# Side-chain changes in an antibody against a ketosteroid isomerase-like protein

An acidic surface is a demanding binding site, because each carboxylate that a binder covers gives up water and needs a partner in return. On the ketosteroid isomerase-like protein from Longispora, the site mixes such groups with small helical side chains and an arginine-bearing strand. All structures and outcomes described here come from computation, and none from experiment.

Target sequence: MSDILETIDTLYAALDARDGDAMAACYHPEARFRDPLFDLRGAEIGAMWRMLTSRSEDLRAEVSDIRVTGDTKALAHWTARYTFGQRPVVNEVRAAYRFADDARIIDHVDAFDLTYWAGQALGGIPALVTRMPGGAGLLRRKVRRQLDAHMAQSGE

Starting antibody Fv: VH: QVQLVQSGSELKKPGASVKVSCKASGYSFRRFFMNWVRQAPGQGLEWMGWIIPRIEYPTYAQGFTGRFVFSLDTSVSTAYLQISSLKAEDTAVYYCARMPTVRHKDSDDPEDMDVWGQGTTVTVSS VL: DIQMTQSPSTLSASVGDRVTITCRASQSINDELAWYQQKPGKAPKLLIYKASTLQSGVPSRFSGSGSGTEFTLTISSLQPDDFATYYCQQSFSRPYTFGQGTKLEIK

Predicted complex (target, then binder):
Amino acid sequence: MSDILETIDTLYAALDARDGDAMAACYHPEARFRDPLFDLRGAEIGAMWRMLTSRSEDLRAEVSDIRVTGDTKALAHWTARYTFGQRPVVNEVRAAYRFADDARIIDHVDAFDLTYWAGQALGGIPALVTRMPGGAGLLRRKVRRQLDAHMAQSGE
Amino acid sequence: QVQLVQSGSELKKPGASVKVSCKASGYSFRRFFMNWVRQAPGQGLEWMGWIIPRIEYPTYAQGFTGRFVFSLDTSVSTAYLQISSLKAEDTAVYYCARMPTVRHKDSDDPEDMDVWGQGTTVTVSS
Amino acid sequence: DIQMTQSPSTLSASVGDRVTITCRASQSINDELAWYQQKPGKAPKLLIYKASTLQSGVPSRFSGSGSGTEFTLTISSLQPDDFATYYCQQSFSRPYTFGQGTKLEIK
């Protein structure tokens, strides 16, 4: 139980330091990550965090409301503050985790308001598009292509 | 009582290796990053990087990605700095210092290096 | 890397004086700045973190202020124990760079 809390603390300390490699080390090799923009497995998770942390010069993160909900499960709230292009973003995220026997994360689900995020990061018109049939899917495909390009460039 | 106790001073010849220890006591070893800081004679402080005890993962500042290796033994709450192929320019005092692993919204913990080891002088001369 | 520049490099003052040390960052670090005191042969001691938060056990004559790129450490009335070298350090972005130091000497 304390090992689970230490892993969650470490994950967000690494994110706050923009250390994508340290974040990747918090996950089990067979882990799954899912949020409104990504559905990732294994090495893809580390690649996504490396991409996001390498592209930000000002990202800061805080974690709160950590609750252990079972022997291998926990919940938390976390906040990211950063600039996307020239736009300030504050993203409030509710997270659920399942842990392997060594307290590494094996299942991670993040939930946040995609339309609200898109309005902050991209502007009002892209936010409206995320509410239309198929609109969120367009954005997911775009971010997946960015991740694939990043992985090809870095040799991941 | 929170403290970091480092191993004693070392006199080495160029090309040798040294391993500095930093034993922690009085706190939860895995809840704090362990930093290493260098101070060459008559010079200021230089952050070398840290090691994350929970995941045993070192992060090095750019100038320290080669001959410098951070490690730890969590069973005895001890961090190590190993320097191989010693050069005269490695002559310095090396400090370990802890830093909280997380910035909790509700935490009263200091957000920087609040406890330091006493330092270990490494002298490299022919 | 974020460069941290302290001024002055050396400061001579008398017991009872008010002194101010300035630290300037090459880019905004918000409030992610710490001040350390170091005496000869001793490890640095944390005085202030988050630009203005006084570390437990540090005398109230020490204070810090600033945000963005310009920060100050003030000692309101110097005591004999305060003659030391002072360093600022940013913790906004790795590598967590220190200023070059300010040596505070007895006049």
């Amino acid at each position: 139980m304390s090992d689970i809390l230490e892993t969650i603390d470490t994950l967000y300390a690494a994110l706050d330091a923009r250390d994508g490699d340290a974040m990747a080390a918090c996950y089990h090799p067979e882990a799954r990550f899912r949020d409104p923009l990504f559905d990732l497995r294994g090495a893809e998770i580390g690649a996504m965090w490396r991409m996001l942390t390498s592209r930000s010069e000002d990202l800061r993160a805080e974690v709160s409301d950590i609750r252990v909900t079972g022997d291998t499960k926990a919940l938390a709230h976390w906040t990211a503050r950063y600039t996307f292009g020239q736009r300030p973003v504050v993203n409030e995220v509710r997270a659920a985790y399942r842990f392997a026997d060594d307290a590494r994360i094996i299942d991670h689900v993040d939930a946040f308001d995609l339309t609200y995020w898109a309005g902050q990061a991209l502007g009002g018109i892209p936010a409206l598009v995320t509410r239309m049939p198929g609109g969120a899917g367009l954005l997911r495909r775009k971010v997946r292509r960015q991740l694939d390009a990043h992985m090809a460039q870095s040799g991941e | 009582q929170v403290q970091l106790v480092q191993s004693g001073s070392e006199l080495k010849k160029p090309g040798a290796s040294v391993k500095v220890s930093c034993k922690a006591s009085g706190y939860s070893f895995r809840r704090f990053f362990m930093n290493w800081v260098r101070q060459a004679p008559g010079q200021g402080l230089e952050w070398m990087g840290w090691i994350i005890p929970r995941i045993e993962y070192p992060t090095y500042a750019q100038g320290f990605t080669g001959r410098f290796v951070f490690s730890l033994d969590t069973s005895v709450s001890t961090a190590y700095l190993q320097i191989s192929s010693l050069k005269a320019e490695d002559t310095a005092v090396y400090y370990c210092a802890r830093m909280p692993t997380v910035r909790h919204k509700d935490s009263d913990d200091p957000e920087d290096m609040d406890v330091w080891g006493q330092g270990t002088t490494v002298t490299v001369s022919s | 890397d974020i460069q941290m520049t302290q001024s002055p490099s050396t400061l001579s003052a008398s017991v009872g004086d008010r002194v101010t040390i300035t630290c300037r960052a090459s880019q905004s670090i918000n409030d992610e700045l710490a001040w350390y005191q170091q005496k000869p042969g001793k490890a640095p001691k944390l005085l202030i973190y988050k630009a203005s938060t006084l570390q437990s056990g540090v005398p109230s004559r020490f204070s810090g202020s600033g945000s963005g790129t310009e920060f100050t450490l003030t000692i309101s009335s110097l005591q004999p124990d305060d003659f030391a070298t002072y360093y600022c350090q940013q913790s906004f972005s790795r590598p967590y760079t220190f200023g070059q130091g300010t040596k505070l000497e007895i006049k």

Binder residues are marked HC (heavy chain) or LC (light chain), and unmarked residues belong to the target. Numbering is sequential along each chain. Each mutant is built on, and compared with, the best design so far, initially the starting antibody.

## Lysine in place of HC Arg54, serine in place of HC Val102, lysine in place of LC Phe92

HC Arg54, in CDR-H2, forms salt bridges with Asp3 and Glu6 and hydrogen-bonds to the Asp102 backbone. HC Val102 (CDR-H3) rests on Asp9, and LC Phe92 (CDR-L3) on Asp58. Carrying these changes, the binder is predicted to attach about as firmly, and they are not kept. HC Lys54 retains both salt bridges, HC Ser102 loses contact, and LC Lys92 bonds to the Glu57 backbone. Gains and losses may cancel.

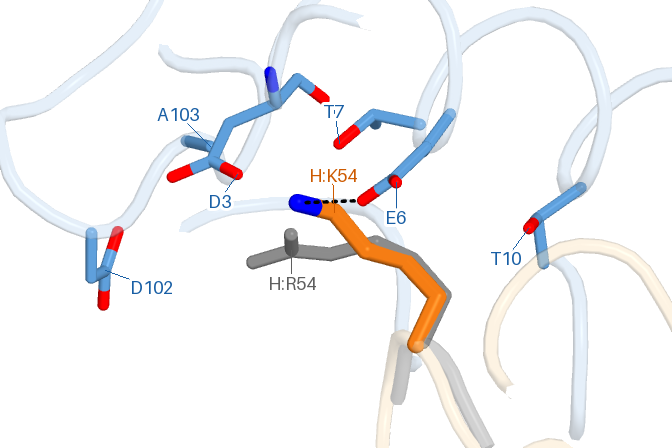
Lysine in place of HC Arg54 near Asp3, Glu6 and Asp102, with the old side chain gray, the new one orange and target residues blue. In every panel, a dashed line is a polar contact in that particular model; a bond that most other predictions lack is treated as absent in the text.

## Threonine in place of HC Ser28, leucine in place of HC Arg30, glutamine in place of HC Arg31

In CDR-H1, HC Ser28 grazes Glu6, while HC Arg30 and HC Arg31 pair with Asp3 and Asp9 respectively. With these changes applied, predicted binding is greatly reduced, and no reliable complex emerges. Removing two positive charges from beside an acidic helix is a likely cause.

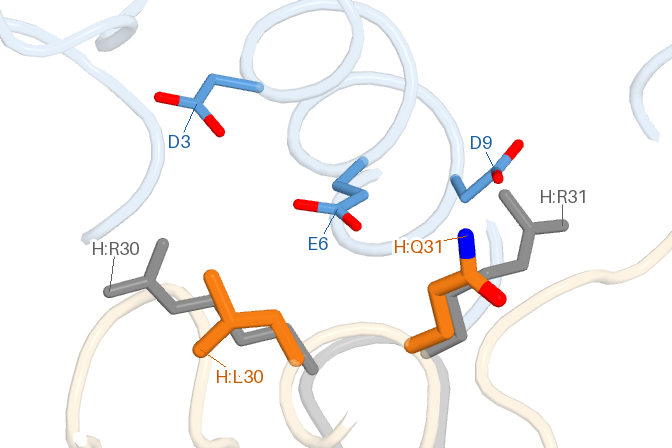
Leucine in place of HC Arg30 and glutamine in place of HC Arg31, near Asp3, Glu6 and Asp9.

## Valine in place of HC Phe33, asparagine in place of LC Ser93, tryptophan in place of LC Tyr96

HC Phe33 (CDR-H1) covers Ala13, and in CDR-L3, LC Ser93 and LC Tyr96 lightly touch Arg18 and Ala17. Engineered into the best design so far, the changes loosen modelled binding severely, leaving its geometry uncertain. Valine may be too short to reach the alanine, or tryptophan too bulky.

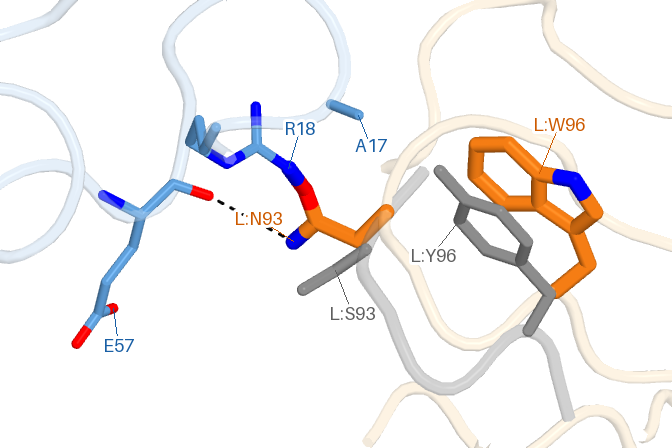
Asparagine in place of LC Ser93 and tryptophan in place of LC Tyr96, near Ala17, Arg18 and Glu57.

## Threonine in place of HC Arg31, leucine in place of HC Ile52, serine in place of HC Tyr57

HC Arg31 pairs with Asp9. In CDR-H2, HC Ile52 brushes Thr10 and Ala22, and HC Tyr57 lies against Asp21 and Ala22. Once these changes are made, the binder is expected to grip far more loosely, with no dependable placement. It probably misses both the salt bridge and the ring's packing.

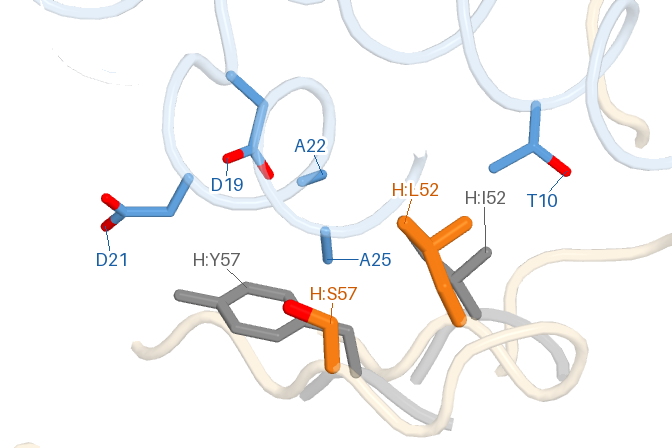
Serine in place of HC Tyr57 and leucine in place of HC Ile52, near Thr10, Asp21 and Ala22.

## Lysine in place of HC Arg30, lysine in place of HC Tyr57, arginine in place of HC Ser107

HC Arg30 pairs with Asp3, HC Tyr57 packs against Asp21 and Ala22, and HC Ser107 (CDR-H3) has no stable contact. What follows from these changes is a predicted enhancement, and the mutant becomes the best design so far. HC Lys57 preserves the packing and adds a salt bridge to Asp19, plausibly the main gain. HC Lys30 settles against Glu6. HC Arg107 finds no steady partner here, though its charge may suit the acidic surface.

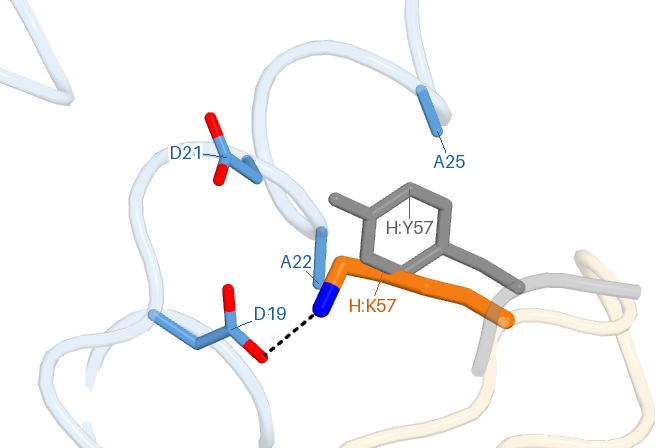
Lysine in place of HC Tyr57, near Asp19, Asp21 and Ala22.

## Threonine in place of HC Arg54, isoleucine in place of HC Val102, tryptophan in place of LC Arg94

HC Arg54 now engages Glu6, Thr7, Thr10 and Asp102, and HC Val102 touches Asp9 and Val63. LC Arg94 (CDR-L3) pairs with Asp19 and bonds to the backbone of Ala17 and Arg18. The changes leave a much weaker predicted binder. HC Thr54 hydrogen-bonds to Thr10, HC Ile102 retains only Asp9, and LC Trp94 hardly meets the target. The loss of both arginines' salt bridges probably dominates.

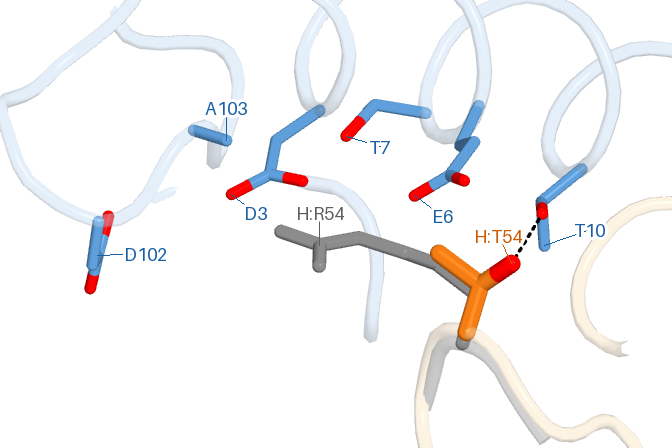
Threonine in place of HC Arg54, near Glu6, Thr7, Thr10 and Asp102.

## Proline in place of HC Arg103, proline in place of LC Phe92, glycine in place of LC Ser93

HC Arg103 (CDR-H3) pairs with Asp16 and makes a backbone hydrogen bond with Val63. The LC Phe92 backbone bonds to Arg18, which LC Ser93 skims. Carrying these changes, the binder is expected to attach far less firmly, and cannot be positioned with confidence. Proline lacks both a charge and an amide hydrogen, and may distort either loop.

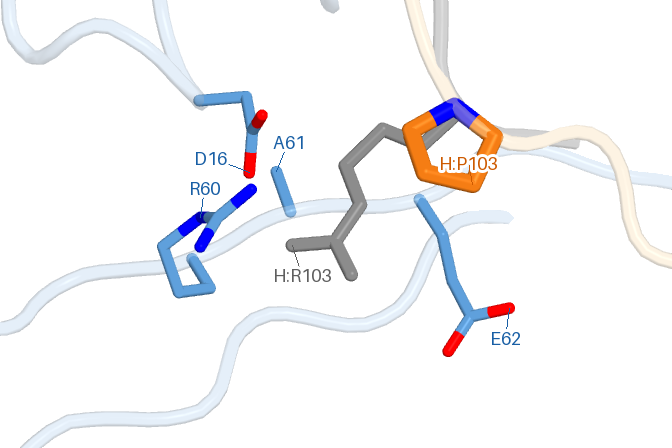
Proline in place of HC Arg103, near Asp16, Arg60 and Glu62.

## Leucine in place of HC Phe33, leucine in place of LC Glu32, valine in place of LC Arg94

HC Phe33 covers Ala13, LC Glu32 (CDR-L1) pairs with Arg60, and LC Arg94 with Asp19. With these changes applied, predicted binding is reduced. LC Leu32 still packs against Arg60, but the other two new residues lose contact. Nonpolar side chains apparently fail to make up for the salt bridges.

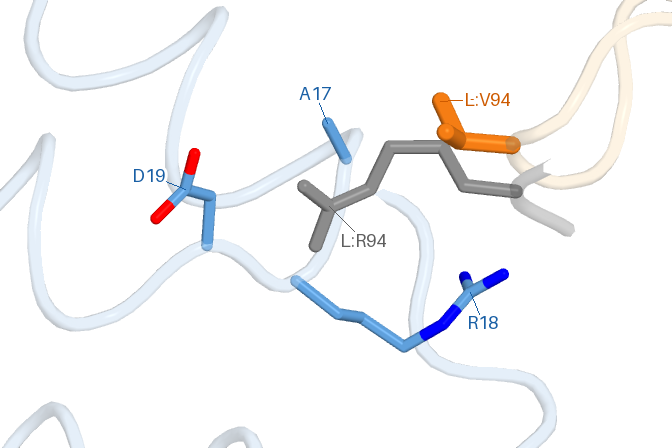
Valine in place of LC Arg94, near Ala17, Arg18 and Asp19.

## Asparagine in place of HC Pro100, tryptophan in place of HC His104, isoleucine in place of LC Asn30

In CDR-H3, HC His104 hydrogen-bonds to Asp9 and touches Val63. Neither HC Pro100 nor LC Asn30 (CDR-L1) has a lasting contact. Engineered into the best design so far, the changes tighten modelled binding and are carried forward. HC Trp104 spreads along Val63, Ser64, Asp65 and Ile66, while the other two remain uninvolved. The broader ring may repay the lost hydrogen bond.

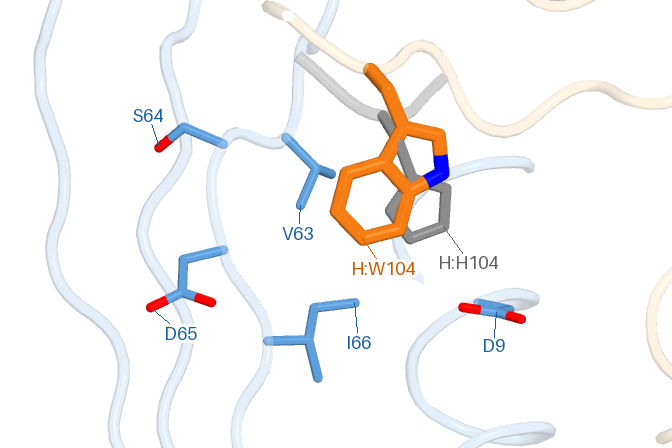
Tryptophan in place of HC His104, near Asp9, Val63 and Ile66.

## Valine in place of HC Pro110, arginine in place of HC Met113, proline in place of LC Ser91

HC Pro110 and HC Met113 (CDR-H3) make no steady contact, and LC Ser91 (CDR-L3) just reaches Arg60. Once these changes are made, the binder is expected to grip more tightly, so they are kept. The new residues gain no contacts that explain this. Elsewhere, HC Lys30 pairs with Glu6, HC Arg31 meets Leu5 and HC Phe33 meets Thr10, while some other packing is lost, suggesting an indirect effect.

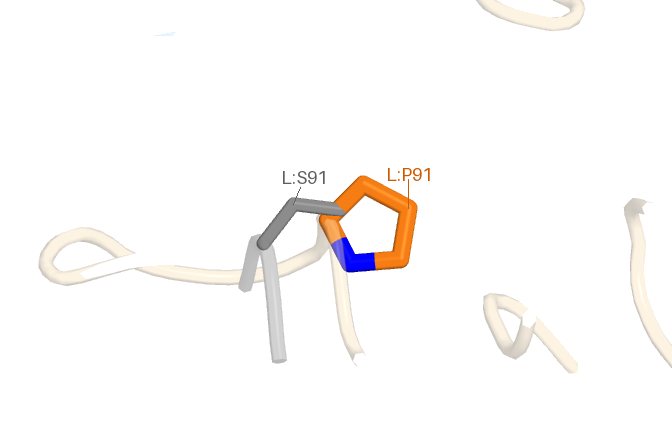
Proline in place of LC Ser91, with no target residue near enough to be drawn.

## Lysine in place of HC Arg31, phenylalanine in place of HC Ile55, histidine in place of LC Arg94

HC Arg31 and LC Arg94 pair with Asp9 and Asp19, and HC Ile55 (CDR-H2) sits against Ala22 and Ala25. What follows from these changes is a large predicted impairment, with no trustworthy arrangement of the complex. Phenylalanine may crowd the alanines, and histidine, short and mostly neutral, is probably a poor partner for Asp19.

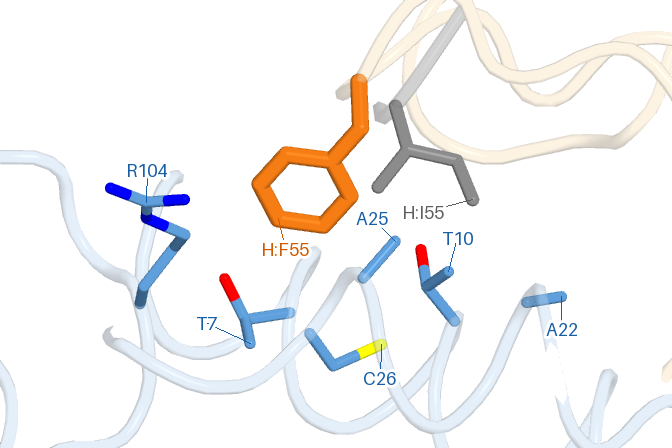
Phenylalanine in place of HC Ile55, near Ala22, Ala25 and Cys26.

## Aspartate in place of HC Ser28, glutamate in place of HC Lys30, leucine in place of HC Ile52

HC Ser28 grazes Glu6, the salt-bridge partner of HC Lys30, and HC Ile52 brushes Thr10, Asp19 and Ala22. The changes leave a far weaker predicted binder whose position is unresolved. Repulsion between the new carboxylates and Glu6 is a likely reason.

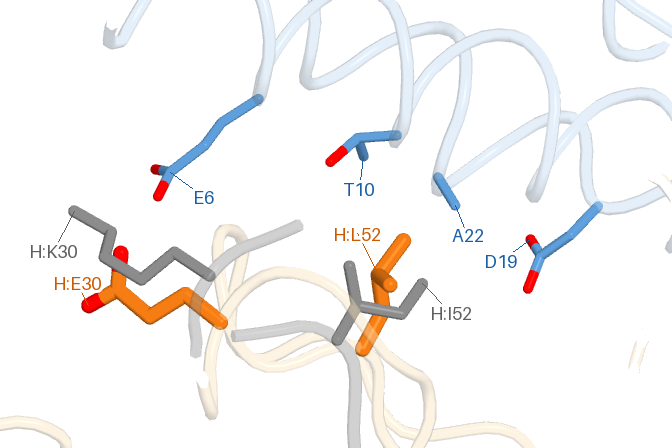
Glutamate in place of HC Lys30 and leucine in place of HC Ile52, near Glu6, Thr10 and Ala22.

## Proline in place of HC Asn100, tyrosine in place of HC Trp104, serine in place of LC Pro91

HC Trp104 now packs against Asp9 and Val63, LC Pro91 skims Arg60, and HC Asn100 has no stable contact. Carrying these changes, the binder is predicted to attach with roughly equal firmness, and they are not adopted. HC Tyr104 retains Val63 and hydrogen-bonds to Asp9, and LC Ser91 makes a backbone hydrogen bond with Arg60. Either large ring seems to serve at HC position 104.

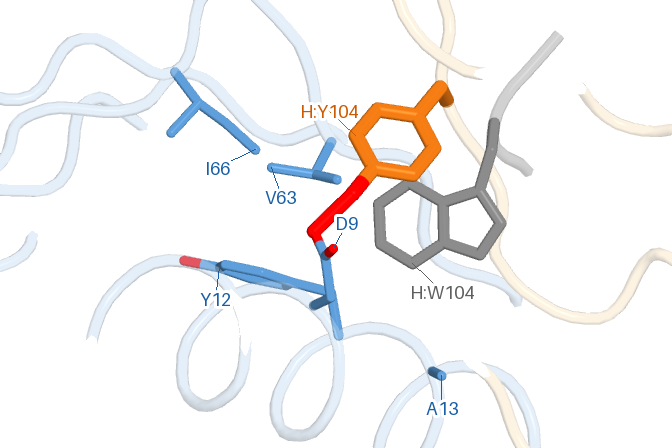
Tyrosine in place of HC Trp104, near Asp9, Tyr12 and Val63.

## Lysine in place of HC Arg54, leucine in place of HC Arg107, proline in place of LC Arg94

HC Arg54 pairs with Glu6, LC Arg94 with Asp19, and HC Arg107, by now, with Asp9. With these changes applied, modelled binding is reduced. HC Lys54 keeps its salt bridge but not the hydrogen bonds to Thr7 and Asp102. The leucine and proline forfeit their positions' salt bridges, which may matter more, since an earlier mutant with HC Lys54 held level.

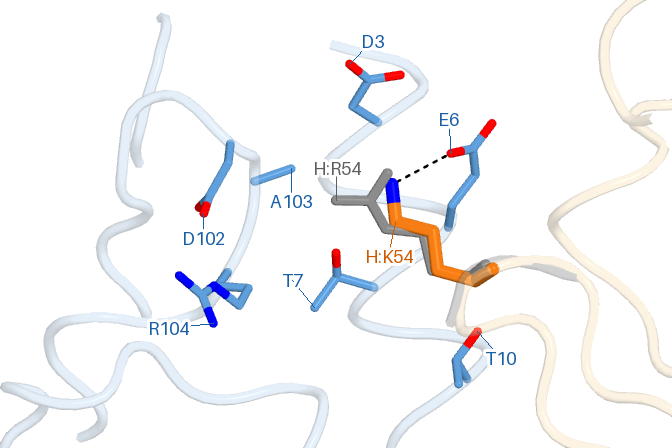
Lysine in place of HC Arg54, near Glu6, Thr7 and Asp102.

## Histidine in place of HC Ser28, valine in place of HC Ile52, valine in place of LC Pro91

All three original residues make only glancing contact: HC Ser28 with Glu6, HC Ile52 with Thr10, Asp19 and Ala22, and LC Pro91 with Arg60. Engineered into the best design so far, the changes loosen predicted binding. HC His28 loses contact, HC Val52 reaches only Thr10, and LC Val91 gains a backbone hydrogen bond with Arg60. These small shifts do not clearly explain the result.

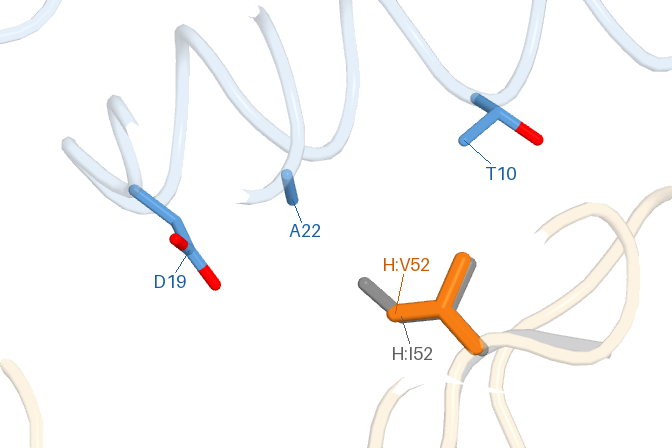
Valine in place of HC Ile52, near Thr10, Asp19 and Ala22.

## Histidine in place of HC Phe33, tryptophan in place of HC Arg54, lysine in place of HC Arg103

HC Phe33 covers Thr10 and Ala13, while HC Arg54 and HC Arg103 pair with Glu6 and Asp16. Once these changes are made, the binder is expected to grip much more loosely. HC Trp54 packs widely, reaching Cys26, Ala103 and Arg104, but HC His33 scarcely meets Ala13, and both salt bridges disappear, even though HC Lys103 is charged. Added packing seems a poor exchange for paired charges.

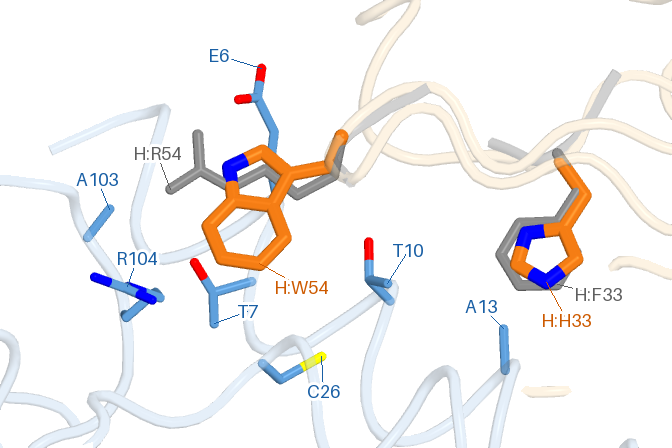
Tryptophan in place of HC Arg54 and histidine in place of HC Phe33, near Glu6, Thr10, Ala13 and Arg104.

## Lysine in place of HC Arg54, tryptophan in place of LC Phe92, leucine in place of LC Tyr96

HC Arg54 bonds to Glu6, Thr7 and Asp102, LC Phe92 packs against Asp58 and Arg60, and LC Tyr96 grazes Ala17. What follows from these changes is a predicted impairment. HC Lys54 pairs with Asp3 and Glu6, and LC Trp92 preserves the phenylalanine's contacts. LC Leu96 loses Ala17 and HC Phe33 loses Thr10, so poorer packing may be responsible.

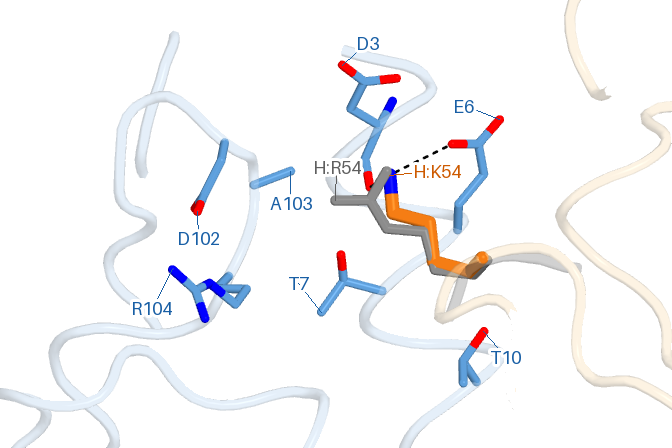
Lysine in place of HC Arg54, near Asp3, Glu6, Thr7 and Thr10.

## The resulting design

The best design overall carries Lys30, Lys57, Asn100, Trp104, Arg107, Val110 and Arg113 on the HC, with Ile30 and Pro91 on the LC. Its interface is modelled with confidence, and it is predicted to bind far better than the starting antibody.

Final sequence: VH: QVQLVQSGSELKKPGASVKVSCKASGYSFKRFFMNWVRQAPGQGLEWMGWIIPRIEKPTYAQGFTGRFVFSLDTSVSTAYLQISSLKAEDTAVYYCARMNTVRWKDRDDVEDRDVWGQGTTVTVSS VL: DIQMTQSPSTLSASVGDRVTITCRASQSIIDELAWYQQKPGKAPKLLIYKASTLQSGVPSRFSGSGSGTEFTLTISSLQPDDFATYYCQQPFSRPYTFGQGTKLEIK

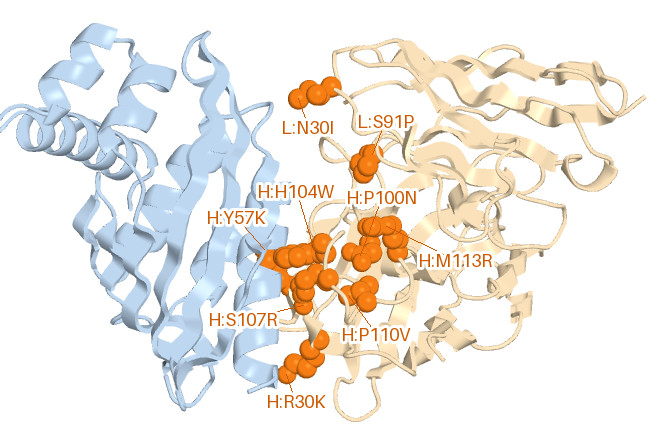
The whole final complex, with the target pale blue, the binder pale orange and the side chains that differ from the start as orange spheres.

## What this target asks of a binder

Because the changes came in groups, preferences at single positions are inferences. The predictions favor long, positively charged side chains facing the target's carboxylates: HC Lys30 and HC Arg54 at Glu6, HC Arg31 and HC Arg107 at Asp9, HC Arg103 at Asp16, and HC Lys57 and LC Arg94 at Asp19. The target's Arg60 calls for the opposite charge, supplied by LC Glu32.

Between the charges, the predictions favor aromatic rings: HC Phe33 over Thr10 and Ala13, HC Trp50 over Ala17, tryptophan or tyrosine at HC position 104 over Val63, and LC Phe92 against Asp58 and Arg60. HC Ile55 offers a compact nonpolar fit to Ala22 and Ala25.

They disfavor acidic residues near Glu6, smaller side chains at HC position 33, prolines at HC position 103 and LC position 92 where backbone bonds form, and above all the trading of salt bridges for neutral packing.